# Substitutions in a minibinder against a ricin B lectin domain protein

The target is a ricin B lectin domain-containing protein from a species of Frankia.

Target sequence: MVNYVTGECLDSNGDGKIYTMDCNGGSYQVWRTSGSGTVVLTDAGTGLCLDSDGAGSAYTRTCNSGSTQQWRVSTQSDASKMFVNVASGRCLSTNATSYVFAGICISGGGGTYERWW

Starting binder sequence: LKRLVRRILRLLDRLMAEERKKEDERERKEGPKAPAGAPPGVASPRASVYQDMFTIAAAILARLEQ

Co-folded model of the target and the binder:
């Protein structure tokens, strides 16, 4: 998953932390999707699932099938994707310092940091 | 206006990085937070505010650069 603005890849580690960094093609940057329309995102390197809370913290945790680990995929007109957390309605985002969070969803092209390839 | 918005985004980048450092240090001492049902303190209210401000400012900049 590559961020639209930064060009960095979503990465995670065995401690359950999530961040972006330079894309390296490694298994910690490979995210398995299960489902369609609404998906679970599992890091191939750790086996942990992308998770978030109602305050916008993002991390990886043991997969639990809960709505905090479920993401609705919204495909944009240019084929980039936004990932909306089912529990909170917030969107997966990053910033210019590689911090990953779930933020207010901005549709219509203005949510640039919330778009992923 | 673009220059002002870019300054705001850079400030928010730093503030969010500082909040992440605080969370990382707490987790190193106390370990990762429990799964669903975790008590308050998982994300500080300050971090949530910075996230929302960043998202809005980035959207404004995207419109200005069109």
């Amino acid at each position: 998953m590559v961020n639209y603005v930064t060009g960095e890849c979503l990465d995670s580690n065995g401690d359950g932390k999530i961040y972006t960094m330079d894309c390296n093609g490694g298994s910690y940057q490979v995210w398995r999707t299960s489902g369609s329309g609404t998906v679970v995102l599992t890091d191939a390197g750790t086996g942990l699932c992308l998770d978030s809370d109602g305050a916008g913290s993002a991390y990886t945790r043991t997969c639990n099938s809960g709505s905090t680990q479920q993401w609705r995929v919204s495909t944009q007109s240019d084929a980039s994707k936004m990932f909306v957390n089912v529990a909170s309605g917030r969107c997966l985002s990053t910033n210019a310092t590689s911090y990953v969070f779930a933020g207010i969803c901005i549709s219509g092209g203005g949510g640039t940091y919330e778009r992923w390839w | 206006l673009k220059r002002l918005v870019r300054r705001i985004l850079r400030l928010l980048d730093r503030l969010m990085a500082e909040e992440r450092k605080k969370e990382d240090e707490r987790e190193r001492k106390e370990g990762p937070k429990a799964p669903a049902g975790a008590p308050p303190g998982v994300a500080s209210p300050r971090a949530s505010v910075y996230q929302d401000m960043f998202t809005i400012a980035a959207a404004i900049l995207a419109r200005l650069e069109q």

Every structure here is predicted, and every verdict on binding is computed from those structures rather than measured.

## 1. A38K

In this binder, A38K is predicted to leave binding essentially unaltered. Position 38 lies in a loop, where neither alanine nor lysine makes lasting contact with the target. Elsewhere, binder Q51 settles against target Y99, to no evident benefit. The starting design remains the baseline.

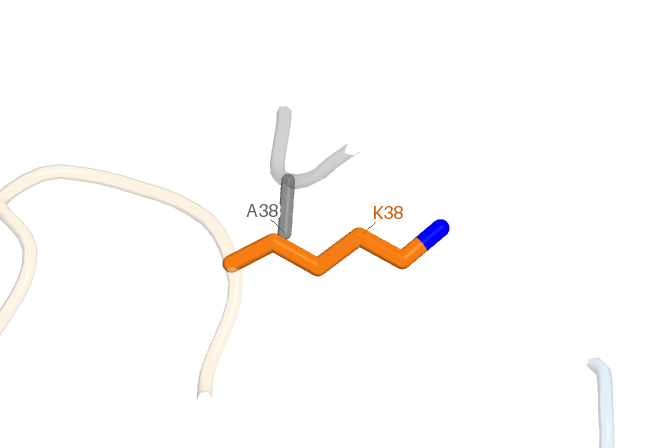
A38K, with no target residue near enough to draw; close-ups show the old side chain in gray, the new in orange and target residues in blue. The close-ups each come from a single predicted structure, whose polar contacts are dashed; some don't hold up in repeat predictions, and the text doesn't count them.

## 2. P35K

The modeled complex suggests that P35K tightens binding relative to the baseline. Neither residue at this loop position holds on to the target, but farther along the binder loop, the P40 backbone gains a hydrogen bond to target R61 and V42 meets target Y59. Binder M16 also reaches target F101. Proline restricts backbone geometry, so its removal may let the loop lie closer to the target. P35K joins the baseline.

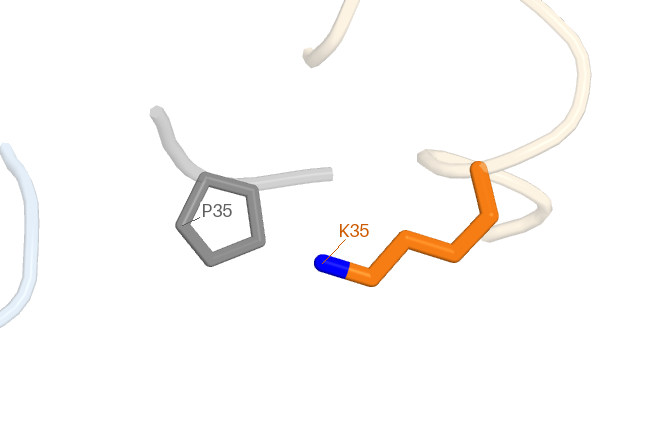
P35K, with the old binder laid onto the new pose and no target residue close enough to draw.

## 3. Q51M

Carrying Q51M, the binder is expected to attach more firmly. In helix 2, the glutamine forms a hydrogen bond with target Y99 and rests against that ring and target F101. Methionine gives up the hydrogen bond, keeps the aromatic neighbors and adds target G56. A flexible, nonpolar side chain probably suits this aromatic patch better than an amide, which is costly to strip of water. The substitution is kept.

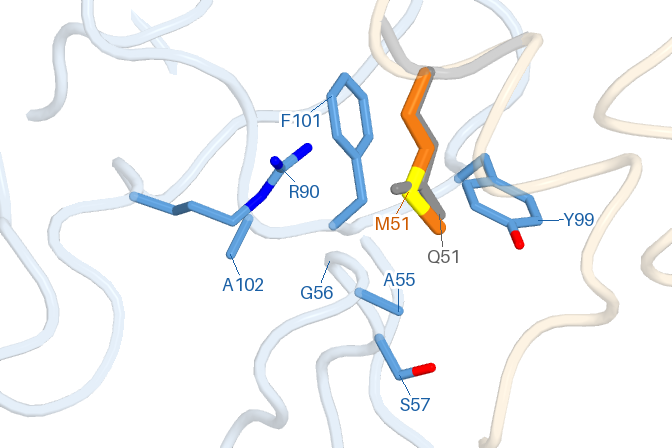
Q51M among target residues including G56, Y99 and F101.

## 4. P39K

Between P39K and the baseline, the predicted advantage in binding goes to the mutant. Proline and lysine alike only graze target R61 from this loop position, and binder D13 loses its packing against target T97. The contacts do not explain the gain, although relief of another backbone restraint is possible. The baseline now carries P35K, P39K and Q51M.

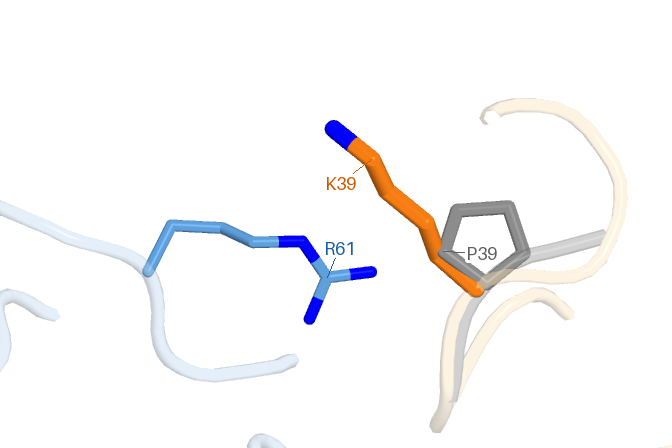
P39K beside target R61.

## 5. G41D

The computed effect of G41D is to weaken the interaction. The loop glycine lightly brushes target K17, S57, A58 and Y59, while aspartate brushes target S57, Y59 and R61. Next door, binder P40 loses its contact with target K17 and its backbone hydrogen bond to target R61. Glycine may permit a bend or close approach that aspartate cannot adopt. The baseline keeps G41.

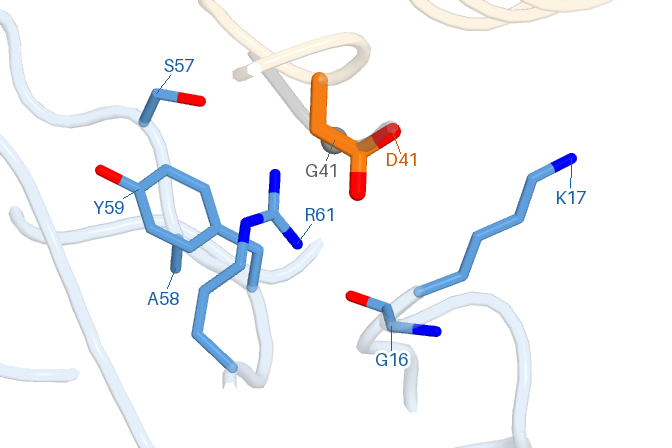
G41D with target G16, K17, S57, A58, Y59 and R61.

## 6. A38K

With A38K placed on the present baseline, predicted affinity decreases. Loop position 38 still has no stable partner on the target, yet binder E23 loses its hydrogen bond to target Y99. The effect appears indirect. The same substitution is neutral in the starting design, so its cost may depend on the lysines now nearby at binder positions 35 and 39. It is not adopted.

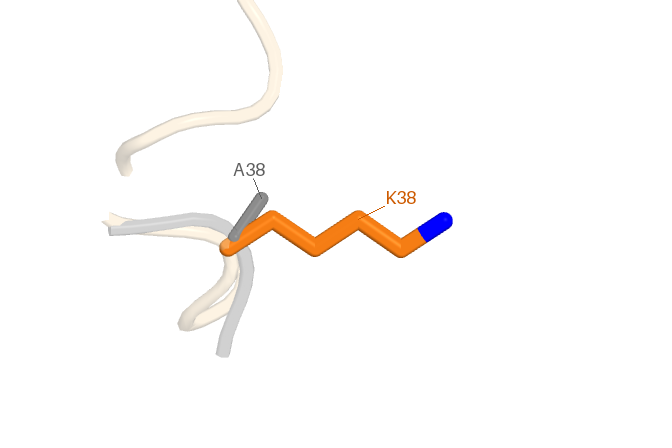
A38K, with no target residue within drawing distance.

## 7. A59G

In this binder, A59G is predicted to reduce binding sharply. The alanine methyl group in helix 2 sits against target I106, which glycine scarcely reaches. Binder T55 also leaves target I106 and meets target F101 and G103. Glycine both removes nonpolar surface and tends to destabilize helices, and either effect could contribute to so large a loss. Alanine stays.

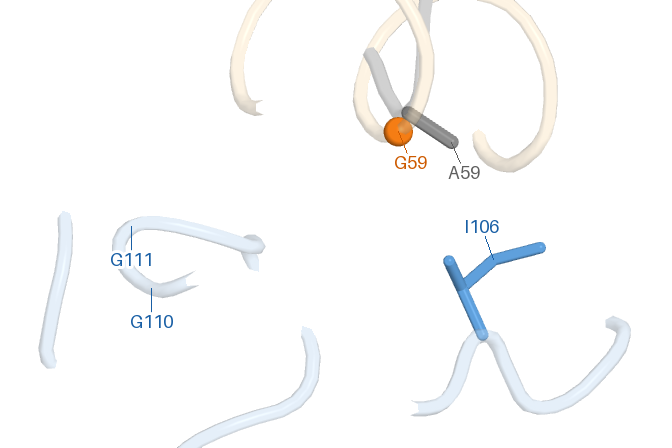
A59G near target I106, G110 and G111.

## 8. D52S

The modeled complex suggests that D52S loosens binding compared with the baseline. This helix 2 aspartate forms a salt bridge with target R90 and lies against target I104. Serine, shorter and uncharged, retains only a faint touch on I104. New contacts from binder A17 to target T97 and from binder R20 to the target I18 backbone apparently cannot replace the ion pair. D52 is retained.

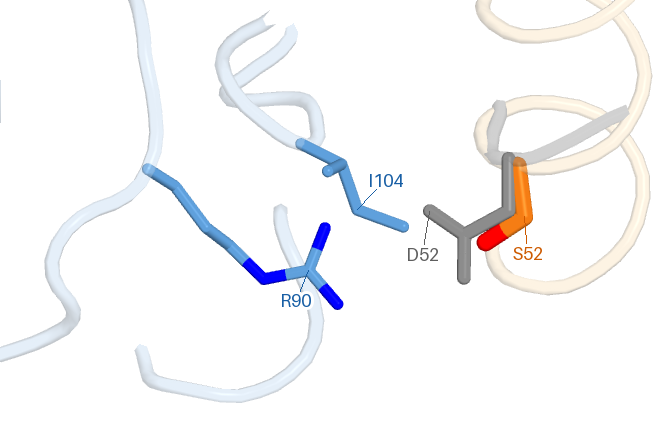
D52S with target R90 and I104.

## 9. F54L

Carrying F54L, the binder is expected to attach much less firmly. From helix 2, phenylalanine spans target N95 and Y113, whereas leucine reaches only N95. Binder M16 also loses its contact with N95. Hydrophobic character alone seems insufficient here; the length and flat face of the ring are probably needed to engage the tyrosine. The baseline is unchanged.

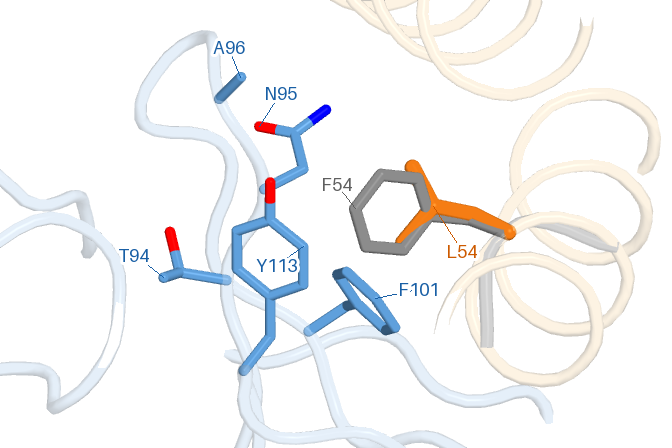
F54L among target residues including N95, F101 and Y113.

## 10. L12Y

Between L12Y and the baseline, predicted binding strongly favors the baseline. The helix 1 leucine only skims target N95, and tyrosine finds no lasting partner. Hydrogen bonds from the binder D13 backbone to target T97 and from binder E23 to target Y99 disappear, and binder R20 approaches the like-charged target K17. Although the binder G41 backbone gains a bond to target S57, the larger ring may disturb how the helix sits. Leucine stays.

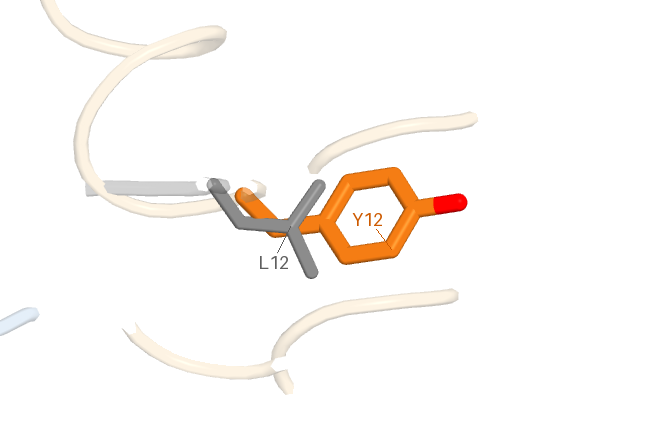
L12Y, with no target residue near enough to appear.

## 11. R20F

The computed effect of R20F is to weaken the interaction greatly. Both side chains lean on target Y99 from helix 1, but with phenylalanine the binder shifts on the target. Binder M16 and E23 lose their hold on Y99, and the binder D13 backbone loses its hydrogen bond to target T97, despite some new packing. A rigid ring may fit this crowded spot less well than arginine's flexible chain. The mutant is set aside.

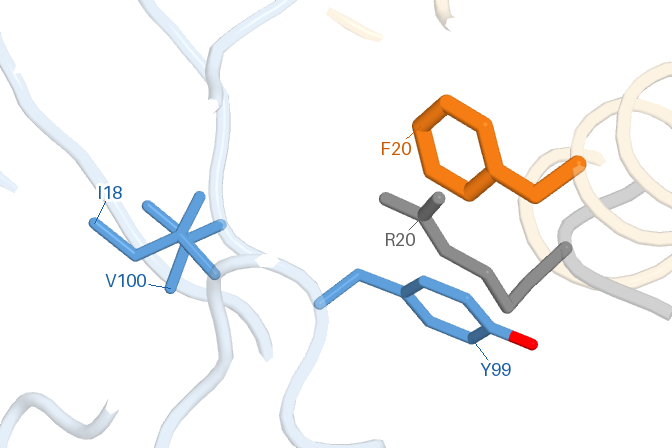
R20F with target I18, Y99 and V100.

## 12. V5I

With V5I on the binder, predicted affinity roughly matches the baseline. Neither side chain at this early position in helix 1 engages the target, so the extra carbon presumably has nothing there to act upon. The baseline keeps valine.

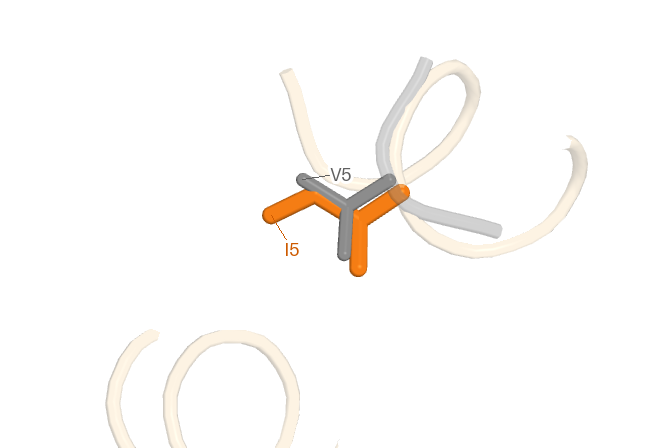
V5I, with no target residue close enough to show.

## 13. E23F

In this binder, E23F is predicted to reduce binding severely. The helix 1 glutamate hydrogen bonds to target Y99; phenylalanine instead rests against target S57. Binder E27 switches its salt bridge from target K17 to target R61, and binder P40 loses its contacts with both. The ring therefore seems to unseat the loop as well as remove a polar link. E23 is retained.

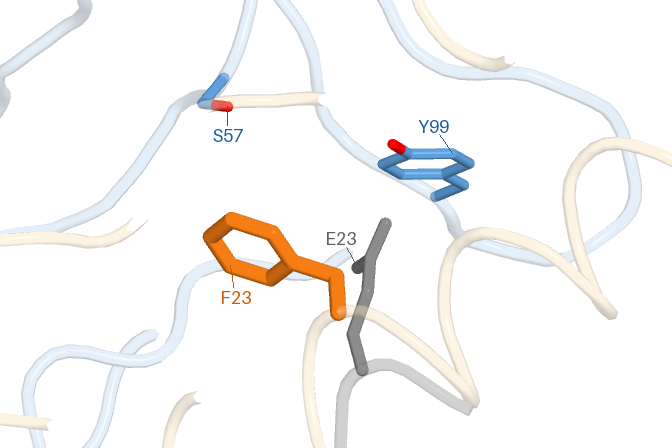
E23F beside target S57 and Y99.

## 14. V42Q

The modeled complex suggests that V42Q loosens binding relative to the baseline. The loop valine lies against the ring of target Y59. Glutamine exchanges that contact for a hydrogen bond to target D53, while binder P40 parts from target K17. A hydrogen bond made in competition with water is probably worth less here than nonpolar cover for the tyrosine. Valine stays.

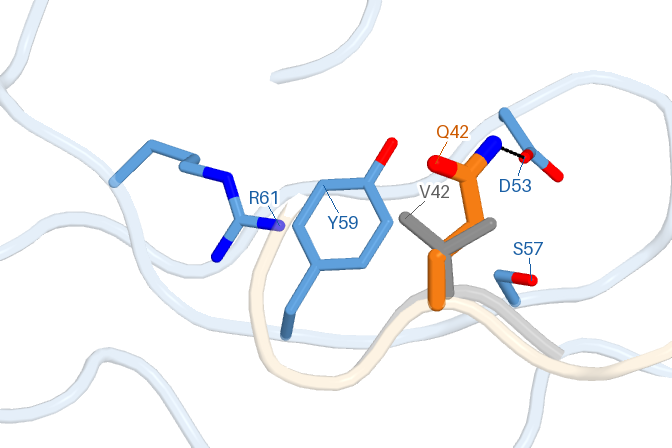
V42Q with target D53, S57, Y59 and R61.

## 15. A43Q

Carrying A43Q, the binder is expected to attach less firmly. This loop residue keeps its backbone hydrogen bond to target S57, but glutamine abandons alanine's snug fit against the serine to touch and hydrogen bond with target Y99. Binder E23 loses its own bond to Y99, so the newcomer may simply displace an existing partner. The substitution is dropped.

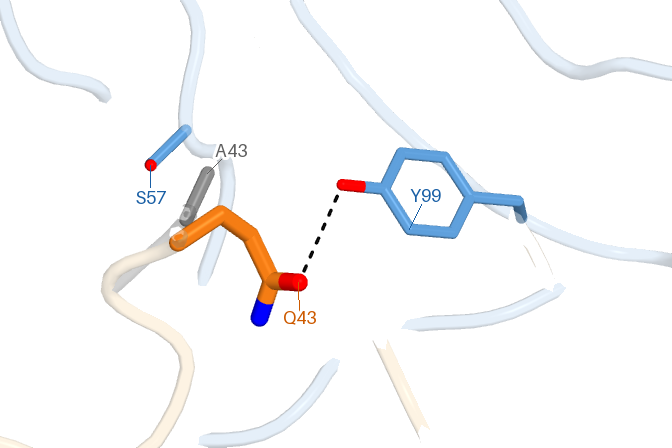
A43Q near target S57 and Y99.

## 16. K39M

Between K39M and the baseline, predicted binding is about tied. Either loop residue makes only glancing contact with target R61. Binder E23 gains packing against target Y99, and binder P40 loses it against target K17. Since methionine serves about as well as lysine, the earlier gain at position 39 more likely reflects removing proline than adding charge. Lysine remains in the baseline.

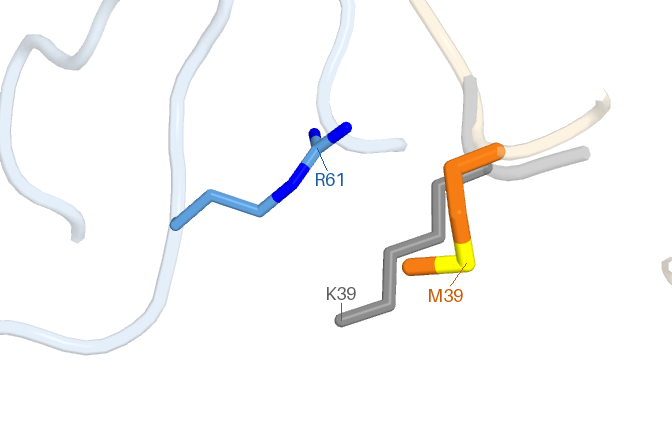
K39M beside target R61.

## 17. A58E

The computed effect of A58E is to weaken the interaction. The binder's alanine, in helix 2, fits against target Y113. Glutamate touches target I106, T112 and Y113 and hydrogen bonds to the Y113 backbone, while binder A17 and T55 gain contacts with target T97 and F101, respectively. The cost of partly burying a charge beside nonpolar side chains may outweigh these additions. Alanine is retained.

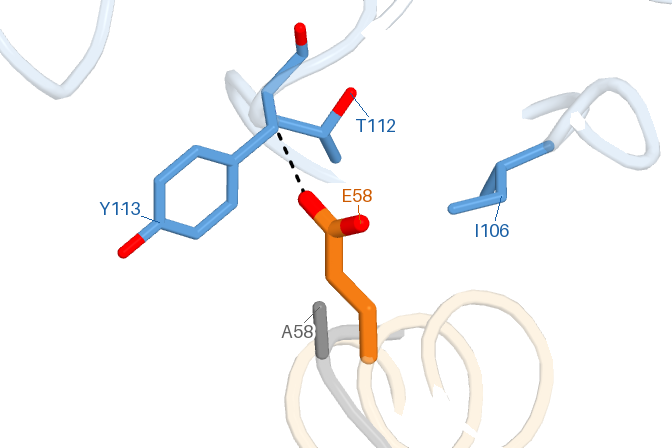
Binder substitution A58E with target I106, T112 and Y113.

## 18. D24V

With D24V on the binder, predicted affinity is about level with the baseline. The helix 1 aspartate forms a salt bridge with target K17, which valine hardly reaches. Binder E27 also pairs with that lysine, which may make the bridge from position 24 dispensable. The substitution is not carried forward.

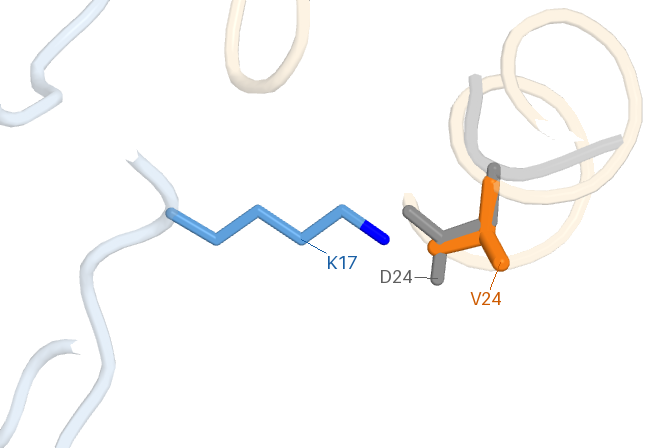
D24V beside target K17.

## The final design and what the target favors

The best design combines P35K, P39K and Q51M. It is predicted to bind far better than the starting design, and its interface is modeled with confidence.

Final binder sequence: LKRLVRRILRLLDRLMAEERKKEDERERKEGPKAKAGAKPGVASPRASVYMDMFTIAAAILARLEQ

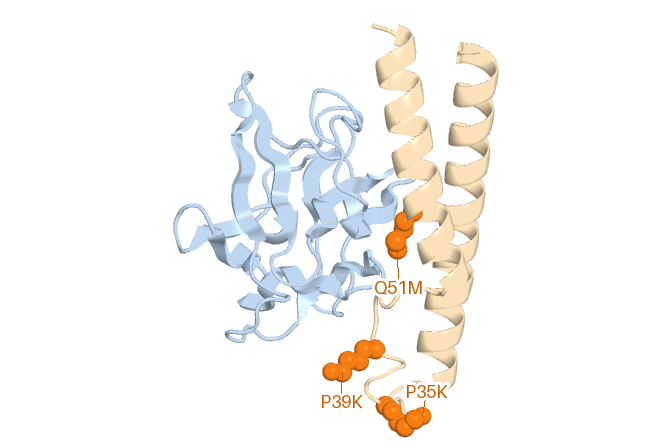
The final complex, with the target pale blue, the binder pale orange and the side chains from P35K, P39K and Q51M as orange spheres.

The predictions favor a binder that covers the target's aromatic and aliphatic surface with closely fitted nonpolar side chains. Methionine at binder position 51 joins binder M16 over target Y99 and F101, and binder F54 spans target N95 and Y113. Alanines at binder positions 58 and 59 meet target Y113 and I106; glutamate at the former and glycine at the latter are disfavored.

Among polar contacts, the models favor keeping binder D52 paired with target R90 and binder E23 bonded to target Y99, with binder R20 alongside. The salt bridge from binder D24 appears optional. Binder D13 hydrogen bonds along target N95 to T97, although no mutant tests it directly.

In the binder loop, the predictions favor replacing the prolines at 35 and 39 while keeping glycine at 41, valine at 42 against target Y59, and alanine at 43 against target S57. They disfavor the aromatic substitutions at binder positions 12, 20 and 23, and longer polar side chains at 42, 43 and 58, where a new hydrogen bond comes with weaker predicted binding.